# Side-chain substitutions in a minibinder against a bacterial cupin domain

The target is a bacterial cupin type-2 domain-containing protein, and the sequence used here may represent just one domain of it.

Target sequence: MVHNFFSDLPADLSAEVFEKLAGNHNVTIERIISHGQSTPAGQWYDQTQHEFVMLLKGEATLAFERGELVVLTPGDYLTILPHQKHRVASTSTHSETLWLAVFYD

The binder is a helical miniprotein of 64 residues.

Starting sequence: RLTEDDIEYEGKKLQHQLFQQMRQRALAAVGGDPAAAFRVTAAWPPEPINREVEEYKRELREAQ

The two are predicted to dock like this:
């Protein structure tokens, strides 16, 4: 069964969409779809798992608690470490932004 | 029965929902301007969203 990462997008993107694509007890693989959303000021993601995240379409900026800003364009990826506080500073308002996220221990 | 990974996933879903609710409240307060909404949340009292998410995850562990 073949799926295409760039197809079958939800019609309503007023909020970010998280879709579990695959996983088991040790790993979760998600497609994340954004359209202009950002993490509210003063709020941070803080998670126990590693997160490998790759941007495949669109544009986004991540912010880390220490002040670093990381701009992502298609093909860019990074790994966020456990308890490394981060937030989505911006995502494109002009098109969808598609992220592949892999959460693992 | 939920694994630790399932619990983390449920916690992330709640966190996303709470962030979206906060964003929607801010948009309503400023008439739909996203940049203004972002700035106004910086002036609001801190919301303990991370604490609420951790409490929810603890409840999930205890319920099974």
């Amino acid at each position: 069964m073949v799926h295409n990462f760039f197809s079958d997008l939800p019609a309503d993107l007023s909020a970010e969409v998280f879709e579990k694509l695959a996983g088991n007890h040790n790993v979760t693989i998600e497609r994340i779809i954004s359209h202009g959303q950002s993490t509210p000021a003063g709020q941070w993601y803080d998670q126990t798992q590693h997160e490998f995240v790759m941007l495949l379409k669109g544009e986004a900026t991540l912010a880390f608690e220490r002040g670093e800003l990381v701009v992502l364009t298609p093909g860019d990826y990074l790994t966020i470490l456990p308890h490394q506080k981060h937030r989505v500073a911006s995502t494109s308002t002009h098109s969808e932004t598609l992220w592949l996220a892999v959460f693992y221990d | 029965r939920l694994t630790e990974d399932d619990i983390e996933y449920e916690g992330k879903k709640l966190q996303h929902q709470l962030f979206q609710q906060m964003r929607q409240r801010a948009l309503a307060a400023v008439g739909g301007d996203p940049a203004a909404a972002f700035r106004v949340t910086a002036a609001w009292p801190p919301e303990p969203i991370n604490r609420e998410v951790e409490e929810y995850k603890r409840e999930l562990r205890e319920a099974q």

The site on the target has two parts. One is a β-strand surface carrying Phe18, Lys20, Thr28, Glu30 and Phe103, with loop residues such as Gln49 nearby. The other is a loop running from Gln37 to Tyr45. The binder's first helix spans both parts, while its second and third helices meet the loop.

All structures and outcomes here are computed, and none comes from a measurement. Each step makes a substitution in the incumbent, the best design up to that point, and is judged against it.

## Step 1: p.Phe19Lys

Binder Phe19, in helix 1, rests against target Thr39, Pro40, Gln43 and Tyr45. Per the model, p.Phe19Lys probably lowers affinity for the target, and the starting design remains the incumbent.

The variant cannot be placed reliably on the target, so there are no lysine contacts to interpret. Presumably a flexible, charged chain is a poor replacement for a ring lying among proline and tyrosine surfaces.

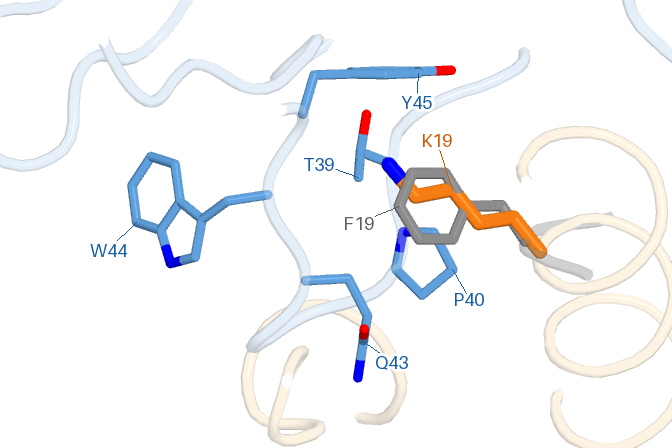
The p.Phe19Lys variant is laid onto the earlier design's pose, with the old side chain gray, the new one orange, and target Thr39, Pro40, Gln43, Trp44 and Tyr45 blue. Only one of the repeated predictions is pictured each time, with dashes for its possible hydrogen bonds; only those that persist from model to model count as bonds in the text.

## Step 2: p.Lys12Arg

Binder Lys12, also in helix 1, forms a salt bridge with target Glu30 and leans on Phe103. Predicted binding after p.Lys12Arg is much stronger, and the variant becomes the incumbent.

Arginine keeps those interactions and adds a hydrogen bond to target Gln49. Its broad guanidinium group can serve several partners at once, which probably explains the gain. Elsewhere, binder Thr41 loses its hydrogen bond to the backbone of target Ala41.

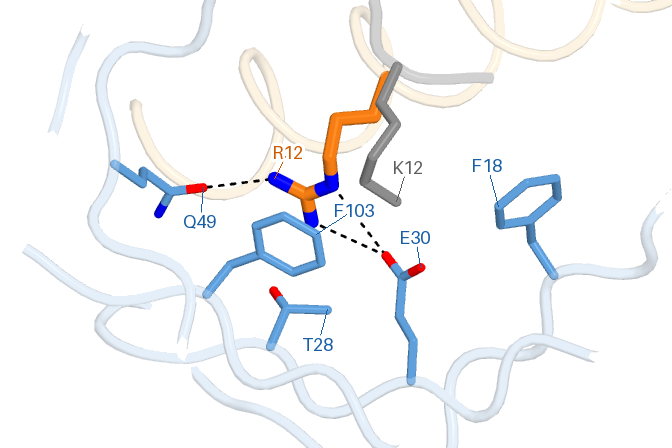
The p.Lys12Arg site is shown with target Phe18, Thr28, Glu30, Gln49 and Phe103.

## Step 3: p.Tyr9Ile

Binder Tyr9 extends from helix 1 across target Lys20 and Glu30. The prediction classes p.Tyr9Ile as affinity-reducing, so tyrosine stays.

Isoleucine touches the same residues and also target Thr28, but its neighbors rearrange. Binder Asp5 gains contacts, including a salt bridge to target Lys20, while binder Asp5, Glu8 and Arg12 all lose interactions with target Gln49. A shorter, branched side chain may seat this end of the helix less well than the ring does.

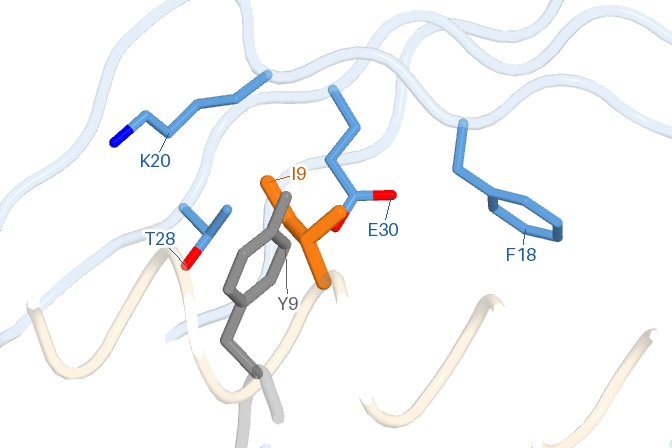
Target Phe18, Lys20, Thr28 and Glu30 are drawn around p.Tyr9Ile.

## Step 4: p.Phe38Trp

Binder Phe38, in helix 2, contacts target Ala41 and Arg87. Set against the incumbent, p.Phe38Trp is computed to be worse, and it is dropped.

Tryptophan retains only the contact with target Ala41. The larger ring seems to add bulk that this edge of the loop cannot use.

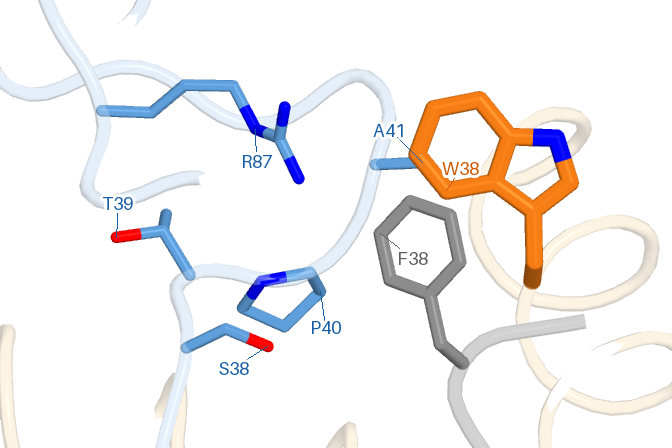
The p.Phe38Trp site is shown beside target Ser38 to Ala41 and Arg87.

## Step 5: p.Pro46Gln

Binder Pro46, in helix 3, has no consistent contact with the target. The modelled outcome of p.Pro46Gln is a complex of about the same stability, and the incumbent stands.

Glutamine lies against target Gln43 and hydrogen-bonds to the backbone of target Trp44. Other contacts come and go, and the losses include a bond from the backbone of binder Glu47 to target Gln43. The gains and losses may simply cancel.

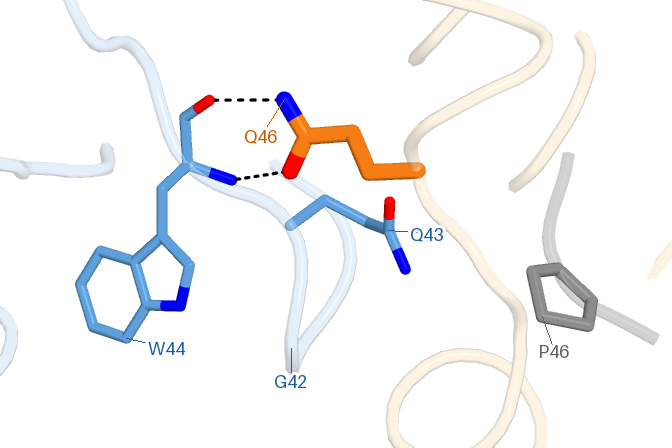
For p.Pro46Gln, the old binder is laid onto the new pose beside target Gly42, Gln43 and Trp44.

## Step 6: p.Trp44Met

The binder's own Trp44 sits in the loop between helices 2 and 3, without a persistent target contact. According to the model, p.Trp44Met probably does not alter affinity appreciably, and it is not kept.

Met44 hydrogen-bonds to target Gln43 through its backbone, which needs no particular side chain. Nearby, bonds to target Ala41 appear while others to target Gln43 and Trp44 disappear, apparently an even trade.

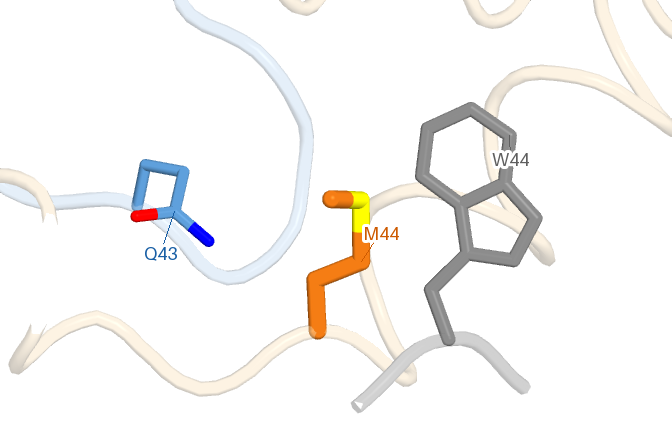
For p.Trp44Met, the old binder is superposed on the new pose, with target Gln43 drawn.

## Step 7: p.Phe38Asp

Binder Phe38 still lies against target Ala41 and Arg87. Binding after p.Phe38Asp is expected to be stronger, and Asp38 joins Arg12 in the incumbent.

Aspartate gives up the contact with target Arg87, but stays against Ala41 and hydrogen-bonds to its backbone. In helix 1, binder Gln15 gains a bond to the backbone of target Trp44, and binder His16 trades packing on target Tyr45 for contact with Glu16. Taken with the tryptophan result, this suggests that a short hydrogen-bond acceptor suits the loop backbone better than aromatic bulk.

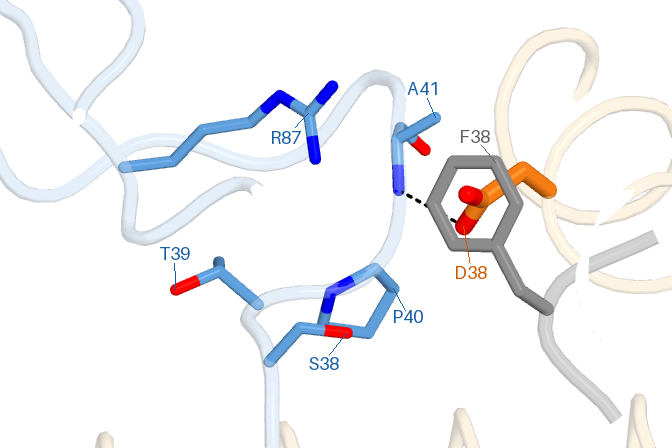
Target Ser38 to Ala41 and Arg87 are drawn around p.Phe38Asp.

## Step 8: p.Val30Thr

Binder Val30 lies late in helix 1 and makes no sustained target contact. The prediction for p.Val30Thr is affinity-neutral, so valine is retained.

Threonine does not engage the target either. A similarly shaped residue away from the interface would be expected to matter little.

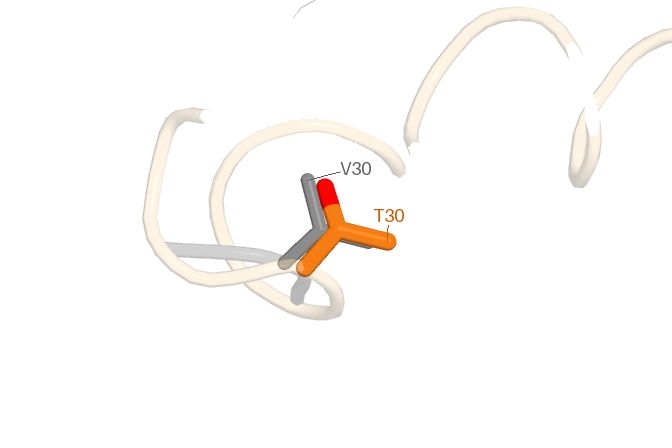
The p.Val30Thr site is shown, with no target residue near enough to draw.

## Step 9: p.Thr41Gln

In the present incumbent, binder Thr41 of helix 2 touches target Pro40 and again hydrogen-bonds to the backbone of target Ala41. Against that reference, p.Thr41Gln is predicted to be far worse, and it is discarded.

Glutamine keeps the Pro40 contact but loses the bond. Binder Gln15, Phe19 and Arg23 also lose interactions with the target loop. Its polar group probably sits too far from the helix to stand in for the threonine hydroxyl.

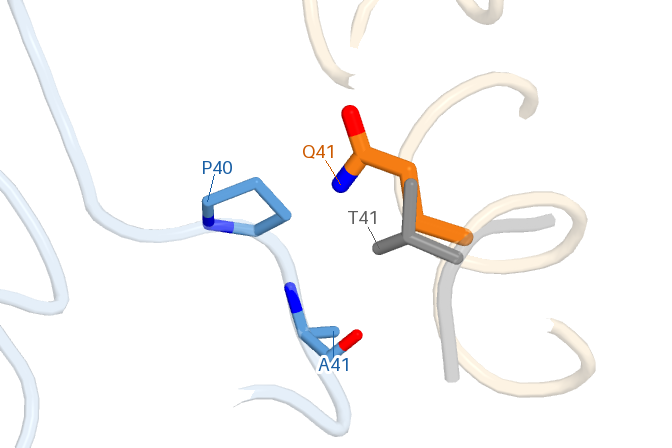
The p.Thr41Gln site is shown with target Pro40 and Ala41.

## Step 10: p.Ala42Val

Binder Ala42, in helix 2, rests on target Ala41, and their backbones share a hydrogen bond. In the model, p.Ala42Val leaves the stability of the complex essentially unchanged, and alanine stays.

Valine preserves these interactions, although binder Gln15 loses its bond to target Trp44. A contact made largely by the main chain plausibly tolerates a somewhat larger side chain.

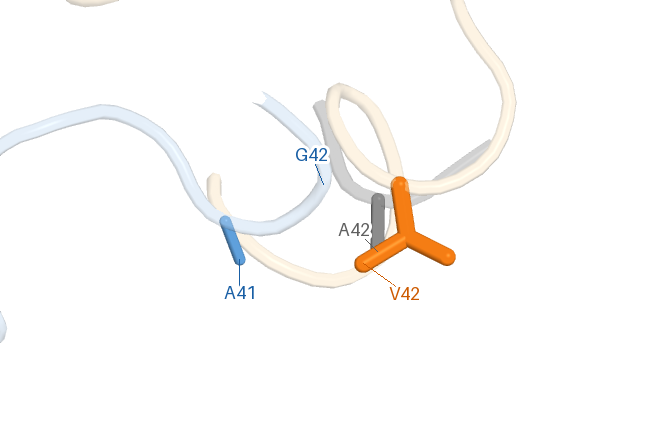
Target Ala41 and Gly42 are drawn beside p.Ala42Val.

## Step 11: p.Thr41Val

Binder Thr41 sits against target Pro40, with its hydroxyl bonded to the backbone of target Ala41. Per the model, p.Thr41Val probably lowers affinity sharply, so the incumbent is unchanged.

Valine still touches Pro40 but cannot make that bond. Binder Asp38 also loses its bond to target Ala41, and binder Gln15 and Phe19 let go of target Trp44. Because valine is nearly threonine's shape, with a methyl in place of the hydroxyl, the comparison points to the hydroxyl as the important feature.

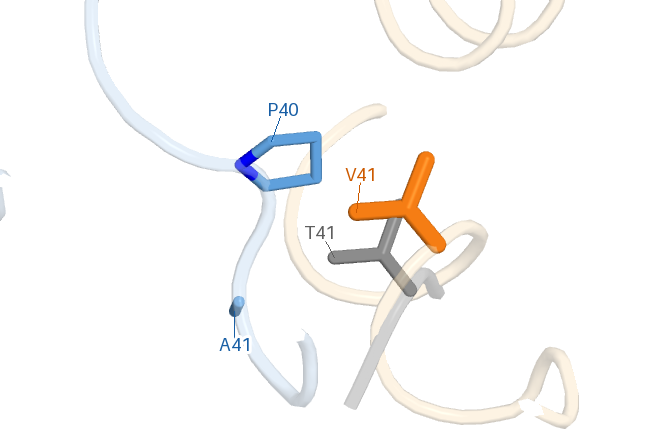
The p.Thr41Val site is shown with target Pro40 and Ala41.

## Step 12: p.Tyr9Lys

Binder Tyr9 covers target Lys20 and Glu30, and in this incumbent it also hydrogen-bonds to the Lys20 backbone. Computed binding after p.Tyr9Lys is weaker, and tyrosine is kept.

Lysine only grazes those residues and forms no salt bridge with target Glu30. As with isoleucine, the likely problem is the loss of a broad ring lying across the strands.

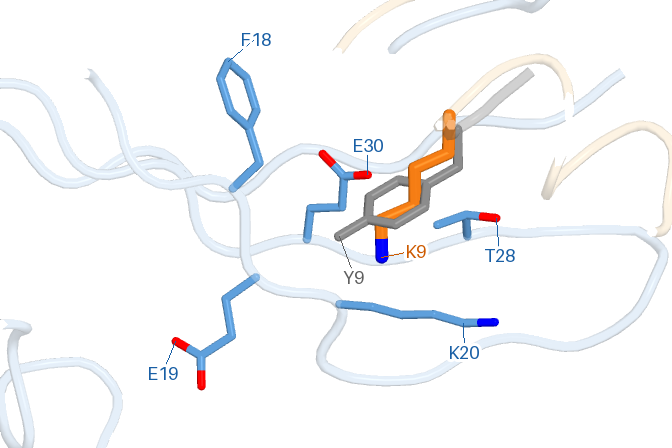
Target Phe18, Glu19, Lys20, Thr28 and Glu30 are drawn around p.Tyr9Lys.

## Step 13: p.Pro46Gln

With Asp38 now in the binder, its Pro46 just brushes target Gly42 and Gln43. In this background the prediction marks p.Pro46Gln as affinity-enhancing, and it is carried forward with Arg12 and Asp38.

Glutamine fits against target Gln43 and Trp44 and bonds to the Trp44 backbone, while binder Gln15 loses its own bond there. The backbone of binder Thr41 gains a bond to target Gln43.

The same substitution is neutral in step 5, and the backgrounds differ only at position 38. One possible reason is that the bond from binder Glu47 to target Gln43 has already gone with p.Phe38Asp, so glutamine no longer incurs that cost.

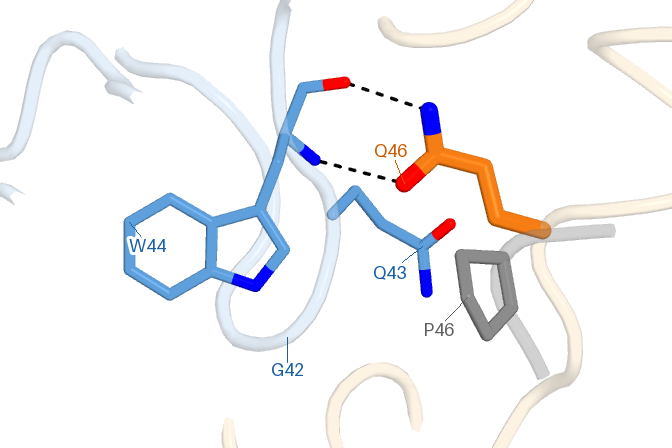
The p.Pro46Gln site is shown with target Gly42, Gln43 and Trp44.

## Step 14: p.Arg23Phe

Binder Arg23, in helix 1, hydrogen-bonds to target Ser38. Compared with the incumbent, p.Arg23Phe is modelled as roughly equivalent, and it is not adopted.

Phenylalanine loses the bond and settles against target Pro40. The nonpolar contact seems to be worth about as much as the polar one it replaces.

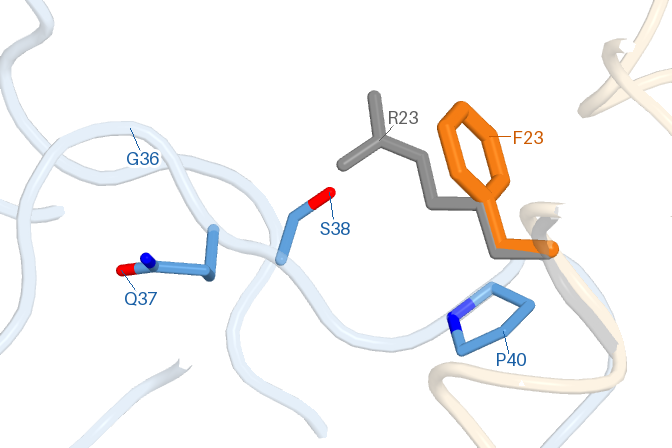
Target Gly36, Gln37, Ser38 and Pro40 are drawn around p.Arg23Phe.

## Step 15: p.Thr41Ile

Binder Thr41 now touches target Pro40, bonds to the backbone of target Ala41, and uses its own backbone to bond to target Gln43. The predicted effect of p.Thr41Ile is to destabilize the complex greatly, so threonine stays.

Isoleucine lies against Pro40 and Gln43 and keeps the Gln43 bond. However, the hydroxyl's bond is gone, as is the backbone bond between binder Ala42 and target Ala41. Extra hydrophobic contact apparently cannot replace close polar pairing with this loop.

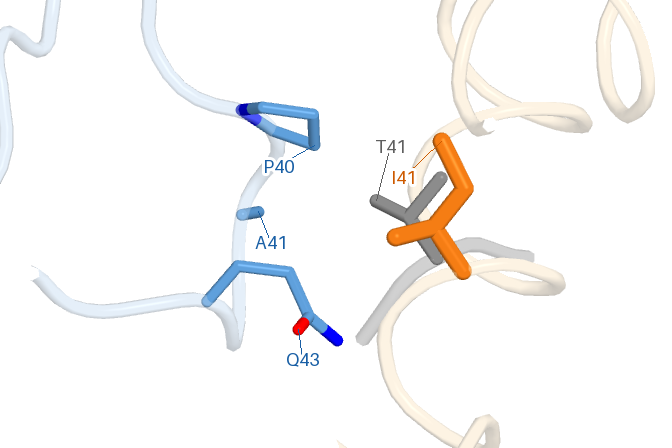
The p.Thr41Ile site is shown with target Pro40, Ala41 and Gln43.

## Step 16: p.Arg23Lys

Binder Arg23 retains its hydrogen bond to target Ser38. The model suggests that p.Arg23Lys leaves affinity about where it is, and arginine remains.

Lysine bonds to the side chain and backbone of target Ser38 and touches Pro40. The added contacts bring no clear benefit, which suggests a permissive position.

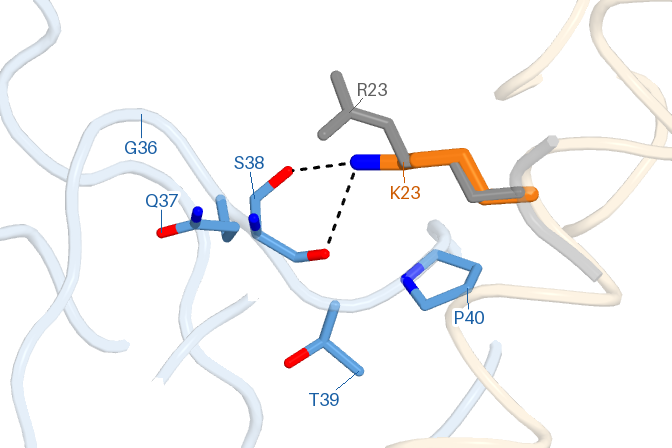
Target Gly36 to Pro40 are drawn beside p.Arg23Lys.

## Step 17: p.Pro45Leu

Binder Pro45, in the loop leading into helix 3, makes only glancing contact with target Gln43. Predicted binding after p.Pro45Leu is weaker, and proline is retained.

Leucine's contact is just as marginal, so the contacts do not explain the result. Proline may help hold the binder's loop in shape, but that is conjecture.

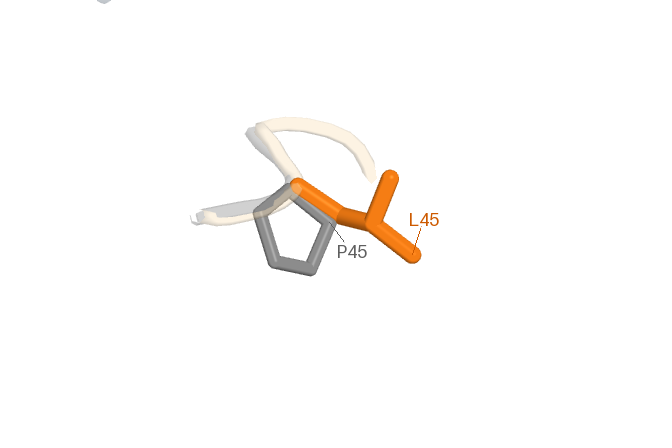
The p.Pro45Leu site is shown, with no target residue close enough to include.

## The best design and what the target asks for

The best design in the series carries p.Lys12Arg+p.Phe38Asp+p.Pro46Gln. It ranks far above the starting design, and its interface is predicted with confidence.

Final sequence: RLTEDDIEYEGRKLQHQLFQQMRQRALAAVGGDPAAADRVTAAWPQEPINREVEEYKRELREAQ

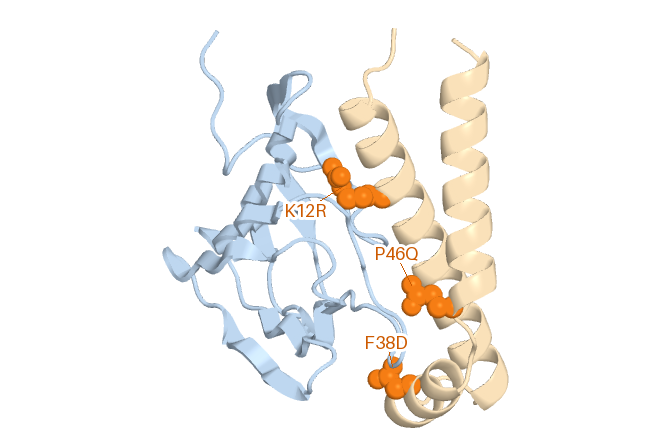
The whole final complex is shown with the target pale blue, the binder pale orange, and the side chains that differ from the start as orange spheres.

On the strand surface, the predictions favor arginine at binder position 12, where it links target Glu30 and Gln49 beside Phe103. They also favor tyrosine at position 9, lying across target Lys20 and Glu30.

At the target loop, they favor phenylalanine at binder position 19, against target Pro40 and Tyr45, supported by polar side chains that reach the loop's backbone. Binder Asp38 and Thr41 do this at target Ala41. With Asp38 present, binder Gln46 adds a useful hold on target Trp44. Binder positions 23, 30, 42 and 44 tolerate the alternatives tried without gaining from them.

The predictions argue against isoleucine or lysine at binder position 9, lysine at 19, a bulky ring at 38 and leucine in place of Pro45. Above all, they favor keeping the small, hydroxyl-bearing Thr41, since the longer polar replacement and both hydrophobic ones are heavily penalized.